Side-chain swaps in an antibody Fv against a Streptomyces ABM domain

The target was an ABM domain-containing protein from an unclassified Streptomyces: MPFHVRLRFGPPPSPAITGTWDSEATAERKFRGFIGRYGSRADVRIELLEETADGQLIVVRRWTKDHGEETRPRS

The starting antibody Fv had these heavy and light chains: VH: EVKLDETGGGLVQPGRPMKLSCVASGFDFSKFSMNWVRQSPEKGLEWVAQILSESMEGETYYSDSVKGRFTISRDDSKSSVYLQMNNLRVEDMGIYYCTGYNTKHHYWGQGTSVTVSS VL: DVVMTQTPLSLPVSLGDQASISCRSSQSLEDFSGINRLRWYLQKPGQSPKVLIYKASNRASGVPDRFSGSGSGTDFTLKISRVEAEDLGVYFCSQSYTELATFGGGTKLEIK

Predicted complex (target, then binder):
């Protein structure tokens, strides 16, 4: 299942840059790399997304300067 | 069969409100981002508003031309998306389509006509 | 805003001809994983738009292989190898790089 990373500077609908990978490990490295590069910016929002087989996107992790890393609770 | 059925259009005077509704069937509505797109002869196709699925935290987006005047909302229990349009202007007239997207599918309704005239 | 420019505005053809439609964006639509976030739609007379191509070159389900999309960055092309009567209508490109998409002005494919 593909994974996505979204990088945005500013509140929605600010332009987002997205990348997509089949490997969760690769997507997680990109997510953390963007946190390392941009995480101290007040306007940054970085998200890790999972894509399901039927095309649904799920936000699984988010970084903002104010809240740090947040993880979607599992149910 | 996938269906998106828009209602609520018609004739409205400038400055007045109108609410559009869209009822979906034939797909898992809760897994889709829902949108309103309008079409006019002078401006062509124009994305108006979007509301993401709950798994994308229901975030909303608006074009600059409608921000502050229009509100998109959804009710997943009714498979419905709505567009509350306040302070309508002549430049808002057109055919309004309800659309649904995820990474694999794009569905469009048949549209409802909005005429803004005194 | 990302401006999308289509050419031509009108494309008269005979059935069986190849057709080619150009779309240019005001900024690159290539995301950071190399995917070009560009869609093509067909609106047949009296109908709503329907997606033909996504990610610049991927055909949507049920779209015949006589439709092909190509291009990258800011320049994109839709080709129809042998135009059939059911292909007539208005073609739109749209960017899906930003949250609210923007559309090209359309290209009307019509019989000579």
């Amino acid at each position: 299942m593909p994974f996505h990373v979204r990088l945005r500077f500013g509140p929605p609908p600010s332009p987002a840059i997205t990348g997509t990978w089949d490997s969760e490990a690769t997507a997680e490295r990109k997510f953390r790399g963007f946190i390392g590069r941009y995480g101290s910016r007040a306007d940054v929002r970085i998200e890790l997304l999972e894509e399901t087989a039927d095309g649904q996107l799920i936000v699984v992790r988010r970084w903002t300067k104010d809240h740090g890393e947040e993880t979607r609770p599992r149910s | 069969e996938v269906k998106l059925d828009e209602t609520g259009g018609g004739l409205v005077q400038p400055g007045r409100p109108m609410k559009l509704s869209c009822v979906a069937s034939g797909f898992d509505f809760s897994k889709f981002s829902m949108n309103w797109v309008r079409q006019s002869p002078e401006k062509g196709l124009e994305w108006v508003a979007q509301i993401l699925s709950e798994s994308m935290e229901g975030e909303t987006y608006y074009s600059d031309s409608v921000k502050g005047r229009f509100t998109i909302s959804r009710d997943d229990s009714k498979s419905s998306v709505y567009l509350q349009m306040n302070n309508l202007r002549v430049e808002d007239m057109g055919i309004y389509y309800c659309t649904g997207y995820n990474t694999k599918h794009h569905y469009w309704g048949q549209g409802t006509s909005v005429t803004v005239s005194s | 805003d990302v401006v999308m420019t289509q050419t031509p505005l009108s494309l008269p053809v005979s059935l069986g001809d190849q057709a080619s439609i150009s779309c240019r964006s005001s900024q690159s639509l290539e995301d950071f994983s190399g995917i070009n976030r560009l869609r093509w739609y067909l609106q047949k007379p009296g109908q709503s738009p329907k997606v033909l191509i996504y990610k610049a070159s991927n055909r949507a389900s049920g779209v015949p292989d006589r439709f092909s999309g190509s291009g990258s960055g800011t320049d994109f092309t839709l080709k129809i190898s042998r135009v059939e009567a059911e292909d007539l209508g208005v073609y739109f490109c749209s960017q899906s790089y930003t949250e609210l998409a923007t559309f090209g002005g359309g290209t009307k494919l019509e019989i000579k």

The site lay mostly on strands. The heavy chain met the target from Glu47 to Arg62, including the turn at Asp54, while the light chain covered Pro15 to Trp21 and reached Arg6, Arg8 and the helical Phe34. Numbering runs sequentially along each chain; antibody residues are marked heavy or light, and all others belong to the target. Every structure and effect on binding described here was computed, so each is a plausible estimate and none is a measurement.

1. The first candidate combined heavy Lys31Thr in CDR-H1 with light Glu99Trp in CDR-L3. The lysine had formed a salt bridge with Asp54 and rested against Gln56; the glutamate had paired with Arg6 and Arg8 and touched Ala16. The pair was predicted to impair binding severely. No reliable complex emerged. Both swaps removed a charge that complemented the target, so either could have been responsible.

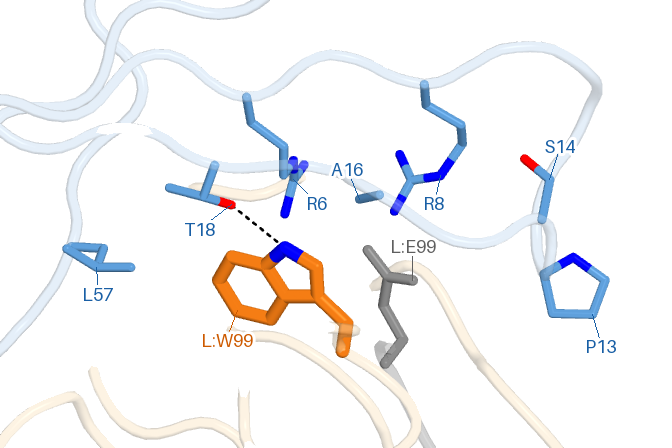
Light Glu99Trp near Arg6, Arg8 and Ala16, with the old side chain gray, the new one orange and target residues blue. The close-ups each come from a single predicted structure, whose polar contacts are dashed; the text follows the consensus of the predictions, so the two can differ.

2. Heavy Glu59Trp in CDR-H2 was paired with light Phe32Thr in CDR-L1. The glutamate had bridged to Arg45 while lying near the like-charged Glu47. The phenylalanine had packed against Val5, Ile17 through Gly19, Trp21 and Phe34, with a backbone hydrogen bond to Thr18. The predicted effect was strongly negative, and the binding pose became uncertain. Threonine probably could not fill that hydrophobic patch, although the bulky tryptophan may also have interfered.

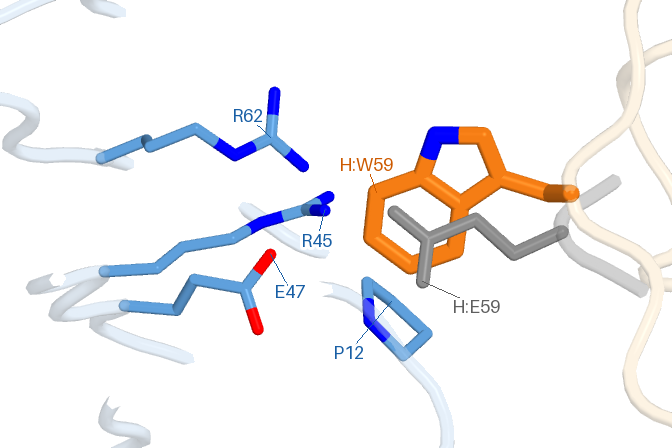
Heavy Glu59Trp near Arg45, Glu47 and Arg62, with the variant laid onto the earlier pose.

3. Heavy Lys31Thr was next made alone, again replacing the partner of Asp54 and Gln56. It was computed to be highly unfavorable, with no trustworthy pose. Short, neutral threonine presumably could not replace lysine's long reach to the carboxylate. This swap was enough to account for the first candidate's result, leaving the effect of light Glu99Trp unknown.

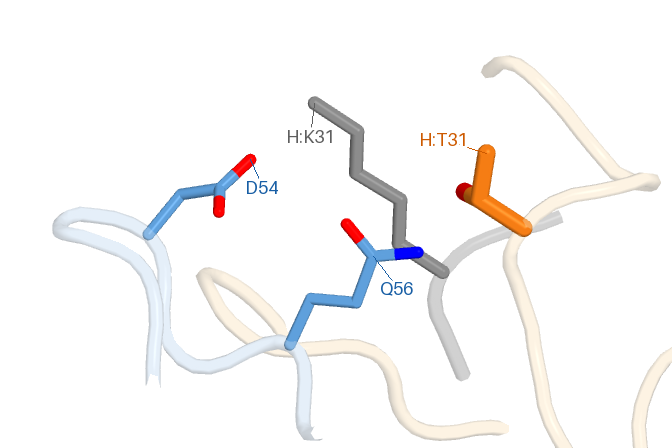
Heavy Lys31Thr beside Asp54 and Gln56, with the variant superimposed on the earlier pose.

4. Heavy Ser53Leu enlarged a CDR-H2 residue that had only grazed Leu57. It was predicted to diminish binding sharply, and the antibody found no convincing placement. So little contact could not explain the loss; leucine may have crowded the interface or disturbed the loop.

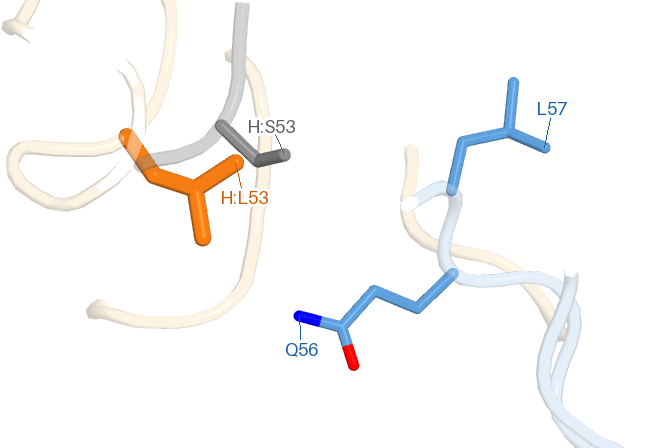
Heavy Ser53Leu near Gln56 and Leu57, with the variant laid onto the earlier pose.

5. Heavy Thr103Leu altered CDR-H3, where threonine had hydrogen-bonded to Glu51 and the Gly55 backbone and packed against both residues and Leu57. A large negative effect was predicted. Again no dependable pose was found. Leucine lacks a hydroxyl and needs more room, which likely made it unsuitable for this close polar fit. The starting sequence remained the working design.

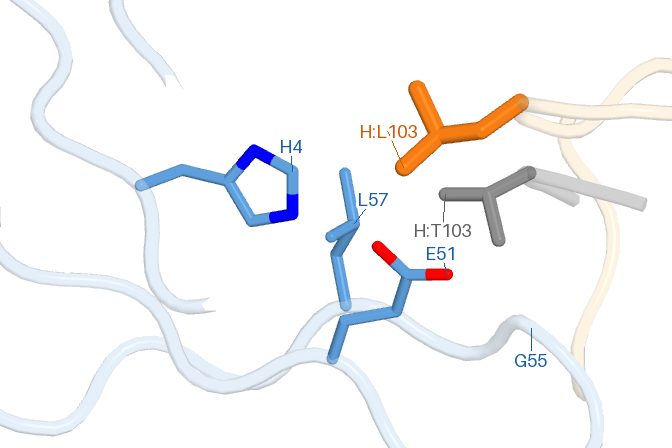
Heavy Thr103Leu among Glu51, Gly55 and Leu57.

6. Heavy Leu52Glu in CDR-H2 came with light Arg37Lys in CDR-L1. The leucine had made no lasting target contact, while the arginine had hydrogen-bonded to Thr20. Together the swaps were predicted to improve binding, and this became the working design. The glutamate had no steady partner here, and the lysine only brushed Thr18. Heavy Met56 gained packing on Ile58, while heavy Glu57 lost its salt bridge to Arg45. The interface may have settled differently, but neither swap could be credited alone.

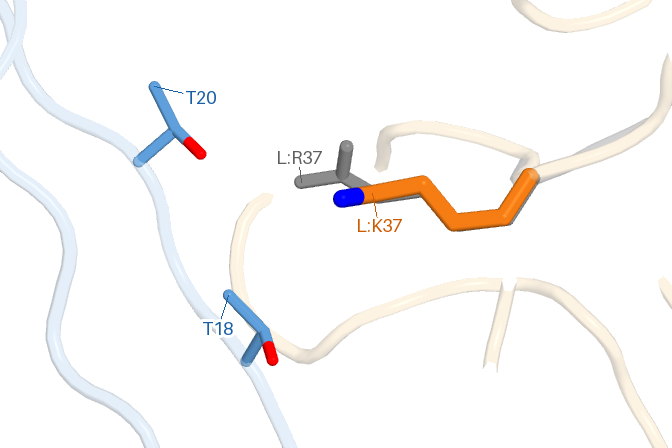
Light Arg37Lys near Thr18 and Thr20.

7. Light Tyr97Leu replaced a CDR-L3 ring that by now only skimmed Ala16 and Ile17. The swap was computed to be favorable and was carried forward. Leucine itself lay loosely by Ser14 and Ala16, but light Thr98 gained contact with Ser14, light Glu99 with Pro13, and heavy Glu57 with Arg72. The smaller side chain plausibly let CDR-L3 approach the target loop more closely.

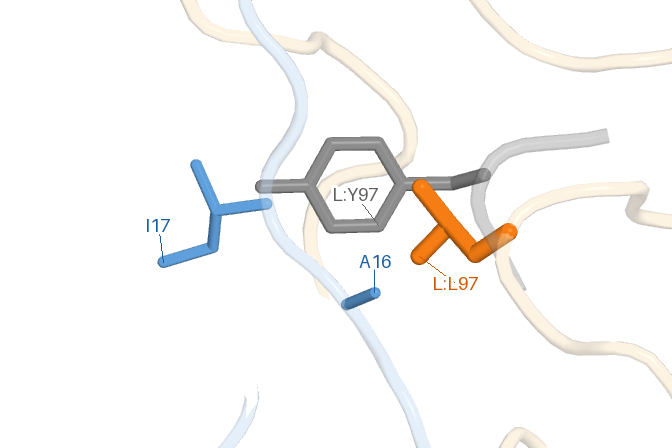
Light Tyr97Leu beside Ala16 and Ile17.

8. Heavy Ser55Tyr changed a CDR-H2 serine that had hydrogen-bonded to Gln56 and the Leu57 backbone, packed on Gln56 and Ile58, and paired backbone to backbone with Val59. The predicted effect was negative, so the serine stayed. Tyrosine kept the packing and the Val59 pairing but lost the bonds to Gln56 and Leu57; heavy Glu54 and heavy Glu57 also parted from Arg72. This strand apparently needed a hydroxyl held close to the binder's backbone.

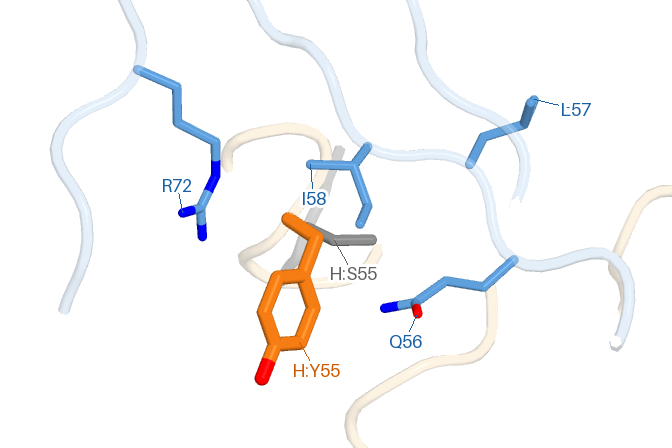
Heavy Ser55Tyr alongside Gln56, Leu57, Ile58 and Arg72.

9. Light Asp31Glu in CDR-L1 was combined with light Thr98Ala in CDR-L3. The aspartate had rested on Thr18, and the threonine on Ser14 and Pro15. This candidate was predicted to impair binding and was set aside. Glutamate retained Thr18 and added a hydrogen bond to Thr20, whereas alanine kept Ser14 but lost Pro15. The lost packing may have outweighed the new bond, though the swaps were not separated.

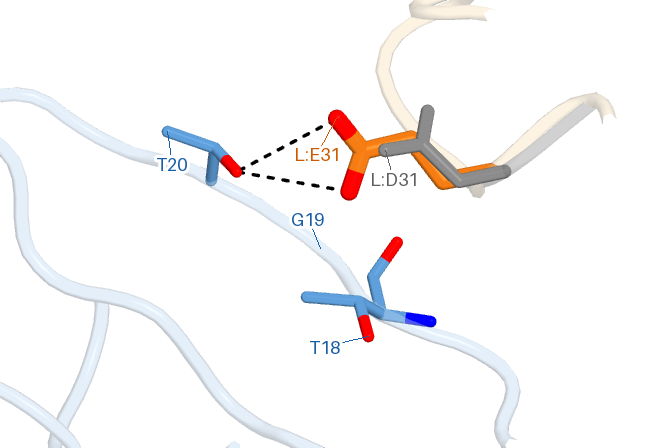
Light Asp31Glu near Thr18, Gly19 and Thr20.

10. Heavy Tyr101Thr exchanged a CDR-H3 residue with no persistent target contact. Predicted binding was essentially unchanged, and the working design kept its tyrosine. Threonine also stayed clear of the target, and only small shifts appeared elsewhere, such as light Ser33 packing on Gly19. The ring seemed dispensable.

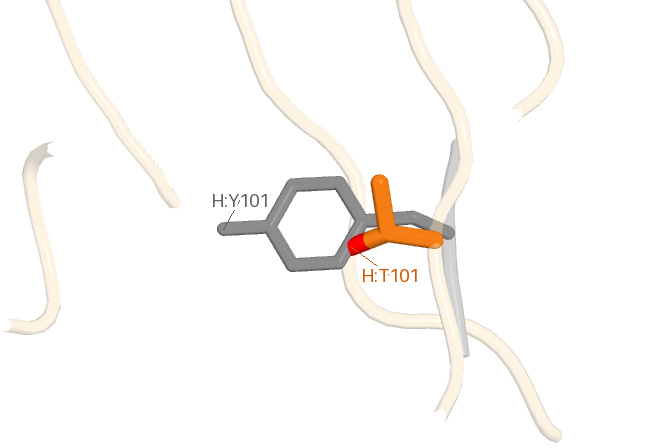
Heavy Tyr101Thr, with no target residue close enough to draw.

11. Light Ala101His altered a CDR-L3 position that likewise had no steady hold on the target. It was predicted to boost binding and joined the working design. Histidine made no stable contact either, but Arg8 gained a salt bridge from heavy Glu59 and a hydrogen bond from heavy Tyr61. Some packing on Pro12, Ser14 and Val59 was lost, and heavy Glu57 approached the like-charged Glu47. The benefit was probably indirect, through the positioning of neighboring loops.

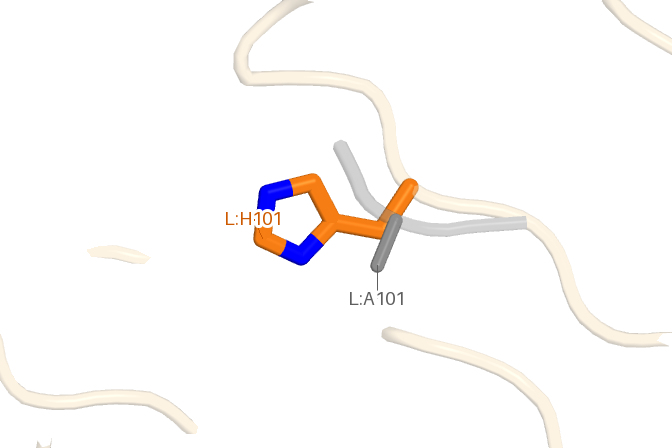
Light Ala101His, with the old binder laid onto the new pose and no target residue close enough to draw.

12. Heavy Met56Leu accompanied light Leu97Phe. The CDR-H2 methionine had spread across Leu49, Leu57, Ile58 and Val59, and the light-chain leucine now packed on Ile17. The combination was computed to be very unfavorable and was dropped. Heavy Leu56 reached only Leu49 and Leu57, and heavy Ser55 lost its backbone pairing with Val59. Light Phe97 merely grazed Ala16, while light Thr98 left Pro15. Shorter reach on one side and added bulk on the other could each have loosened the fit.

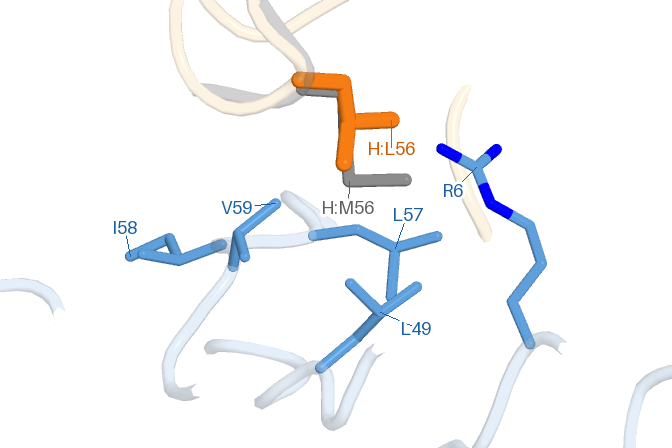
Heavy Met56Leu against Leu49, Leu57, Ile58 and Val59.

13. Heavy Glu52Gln and heavy Ser55Val were made together. In the working design, the glutamate had by now formed a salt bridge with Arg6, and the serine hydrogen-bonded to Gln56, Leu57, Val59 and Arg72. The swaps were predicted to diminish binding greatly, and neither was kept. Glutamine made only faint contact with Arg6, valine scarcely met Leu57 through Val59, and the bridge from heavy Lys31 to Asp54 disappeared. Removing a charge and a hydroxyl probably weakened the CDR-H2 attachment, in unknown shares.

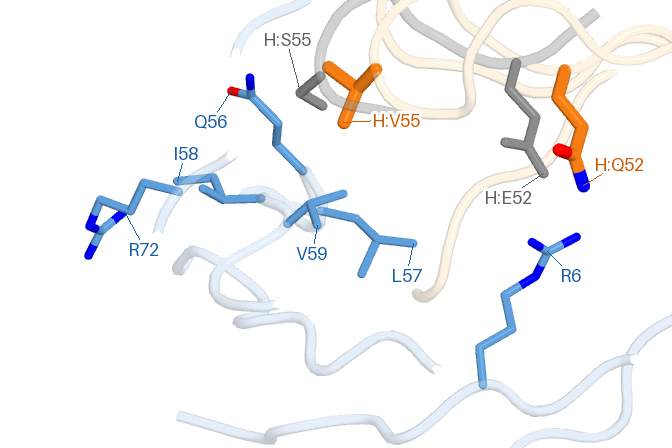
Heavy Ser55Val and heavy Glu52Gln with Arg6, Gln56 through Val59, and Arg72.

14. Heavy Tyr101Thr returned alongside heavy His106Glu, both at CDR-H3 positions without steady target contacts. The predicted effect was positive, and both entered the working design. Neither new residue engaged the target, and salt bridges from heavy Glu57 to Arg72 and heavy Glu59 to Arg8 were lost, so the contacts did not explain the gain. The threonine's earlier neutrality pointed toward the glutamate, but that swap was never made alone.

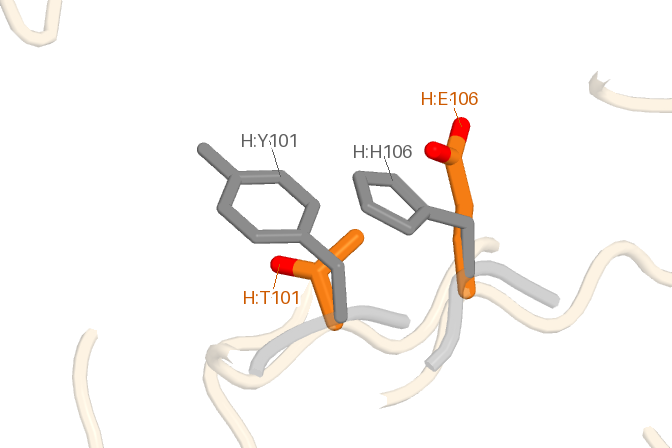
Heavy Tyr101Thr and heavy His106Glu, with no target residue near enough to show.

15. Light Ser33Gln was combined with light Leu97Phe. The CDR-L1 serine had packed along Gly19, Thr20 and Trp21 and hydrogen-bonded to the Thr20 backbone; the leucine had touched Ile17. This candidate was predicted to impair binding markedly and was not retained. Glutamine preserved the serine's contacts, and phenylalanine packed on Ala16 and Ile17, but light Thr98 and light Glu99 lost their hold on Ala16. An aromatic ring may have displaced CDR-L3, consistent with the other results at light position 97, although phenylalanine was never isolated.

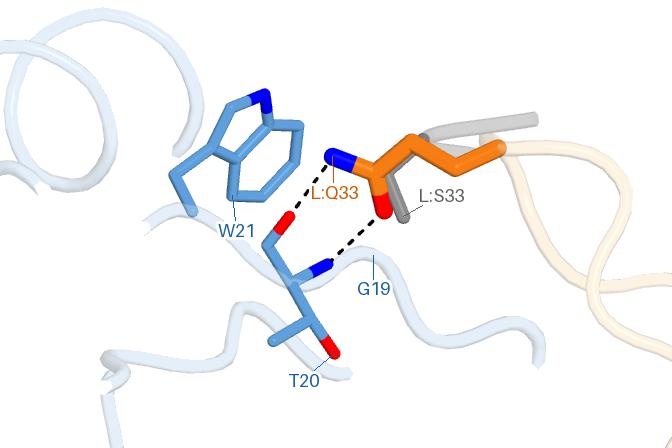
Light Ser33Gln along Gly19, Thr20 and Trp21.

The best design overall was candidate 14, carrying heavy Leu52Glu, Tyr101Thr and His106Glu and light Arg37Lys, Tyr97Leu and Ala101His. Its interface was modelled with confidence, and it was predicted to bind far better than the start.

Its sequences were: VH: EVKLDETGGGLVQPGRPMKLSCVASGFDFSKFSMNWVRQSPEKGLEWVAQIESESMEGETYYSDSVKGRFTISRDDSKSSVYLQMNNLRVEDMGIYYCTGTNTKHEYWGQGTSVTVSS VL: DVVMTQTPLSLPVSLGDQASISCRSSQSLEDFSGINKLRWYLQKPGQSPKVLIYKASNRASGVPDRFSGSGSGTDFTLKISRVEAEDLGVYFCSQSLTELHTFGGGTKLEIK

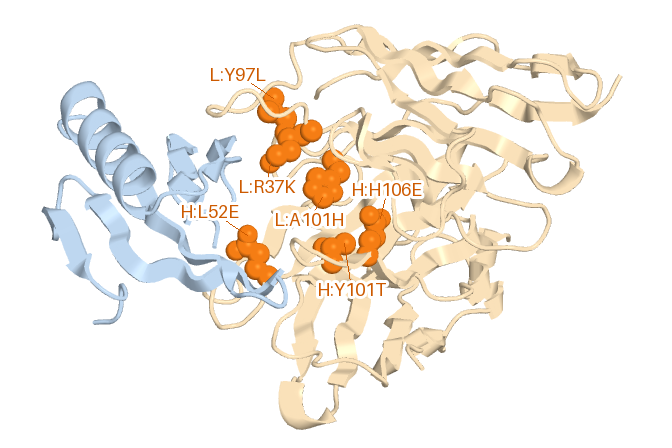
The final complex, with the target pale blue, the binder pale orange and side chains differing from the start as orange spheres.

Against this target, the predictions favored a long cationic side chain at heavy 31 for Asp54, and small hydroxyl-bearing residues at heavy 55 and heavy 103 for the Gln56 strand and for Glu51 and Gly55. With less direct evidence, they favored acids at heavy 52 and light 99 facing Arg6 and Arg8, flexible methionine at heavy 56 across Leu49 and Leu57 through Val59, an aromatic ring at light 32 against Ile17 and Phe34, and threonine at light 98 against Pro15. Leucine was preferred to an aromatic at light 97, and some gains came from outside the contact surface, as with histidine at light 101. The changes to avoid were added bulk at heavy 53, 55 or 103 and removal of the charge facing Asp54.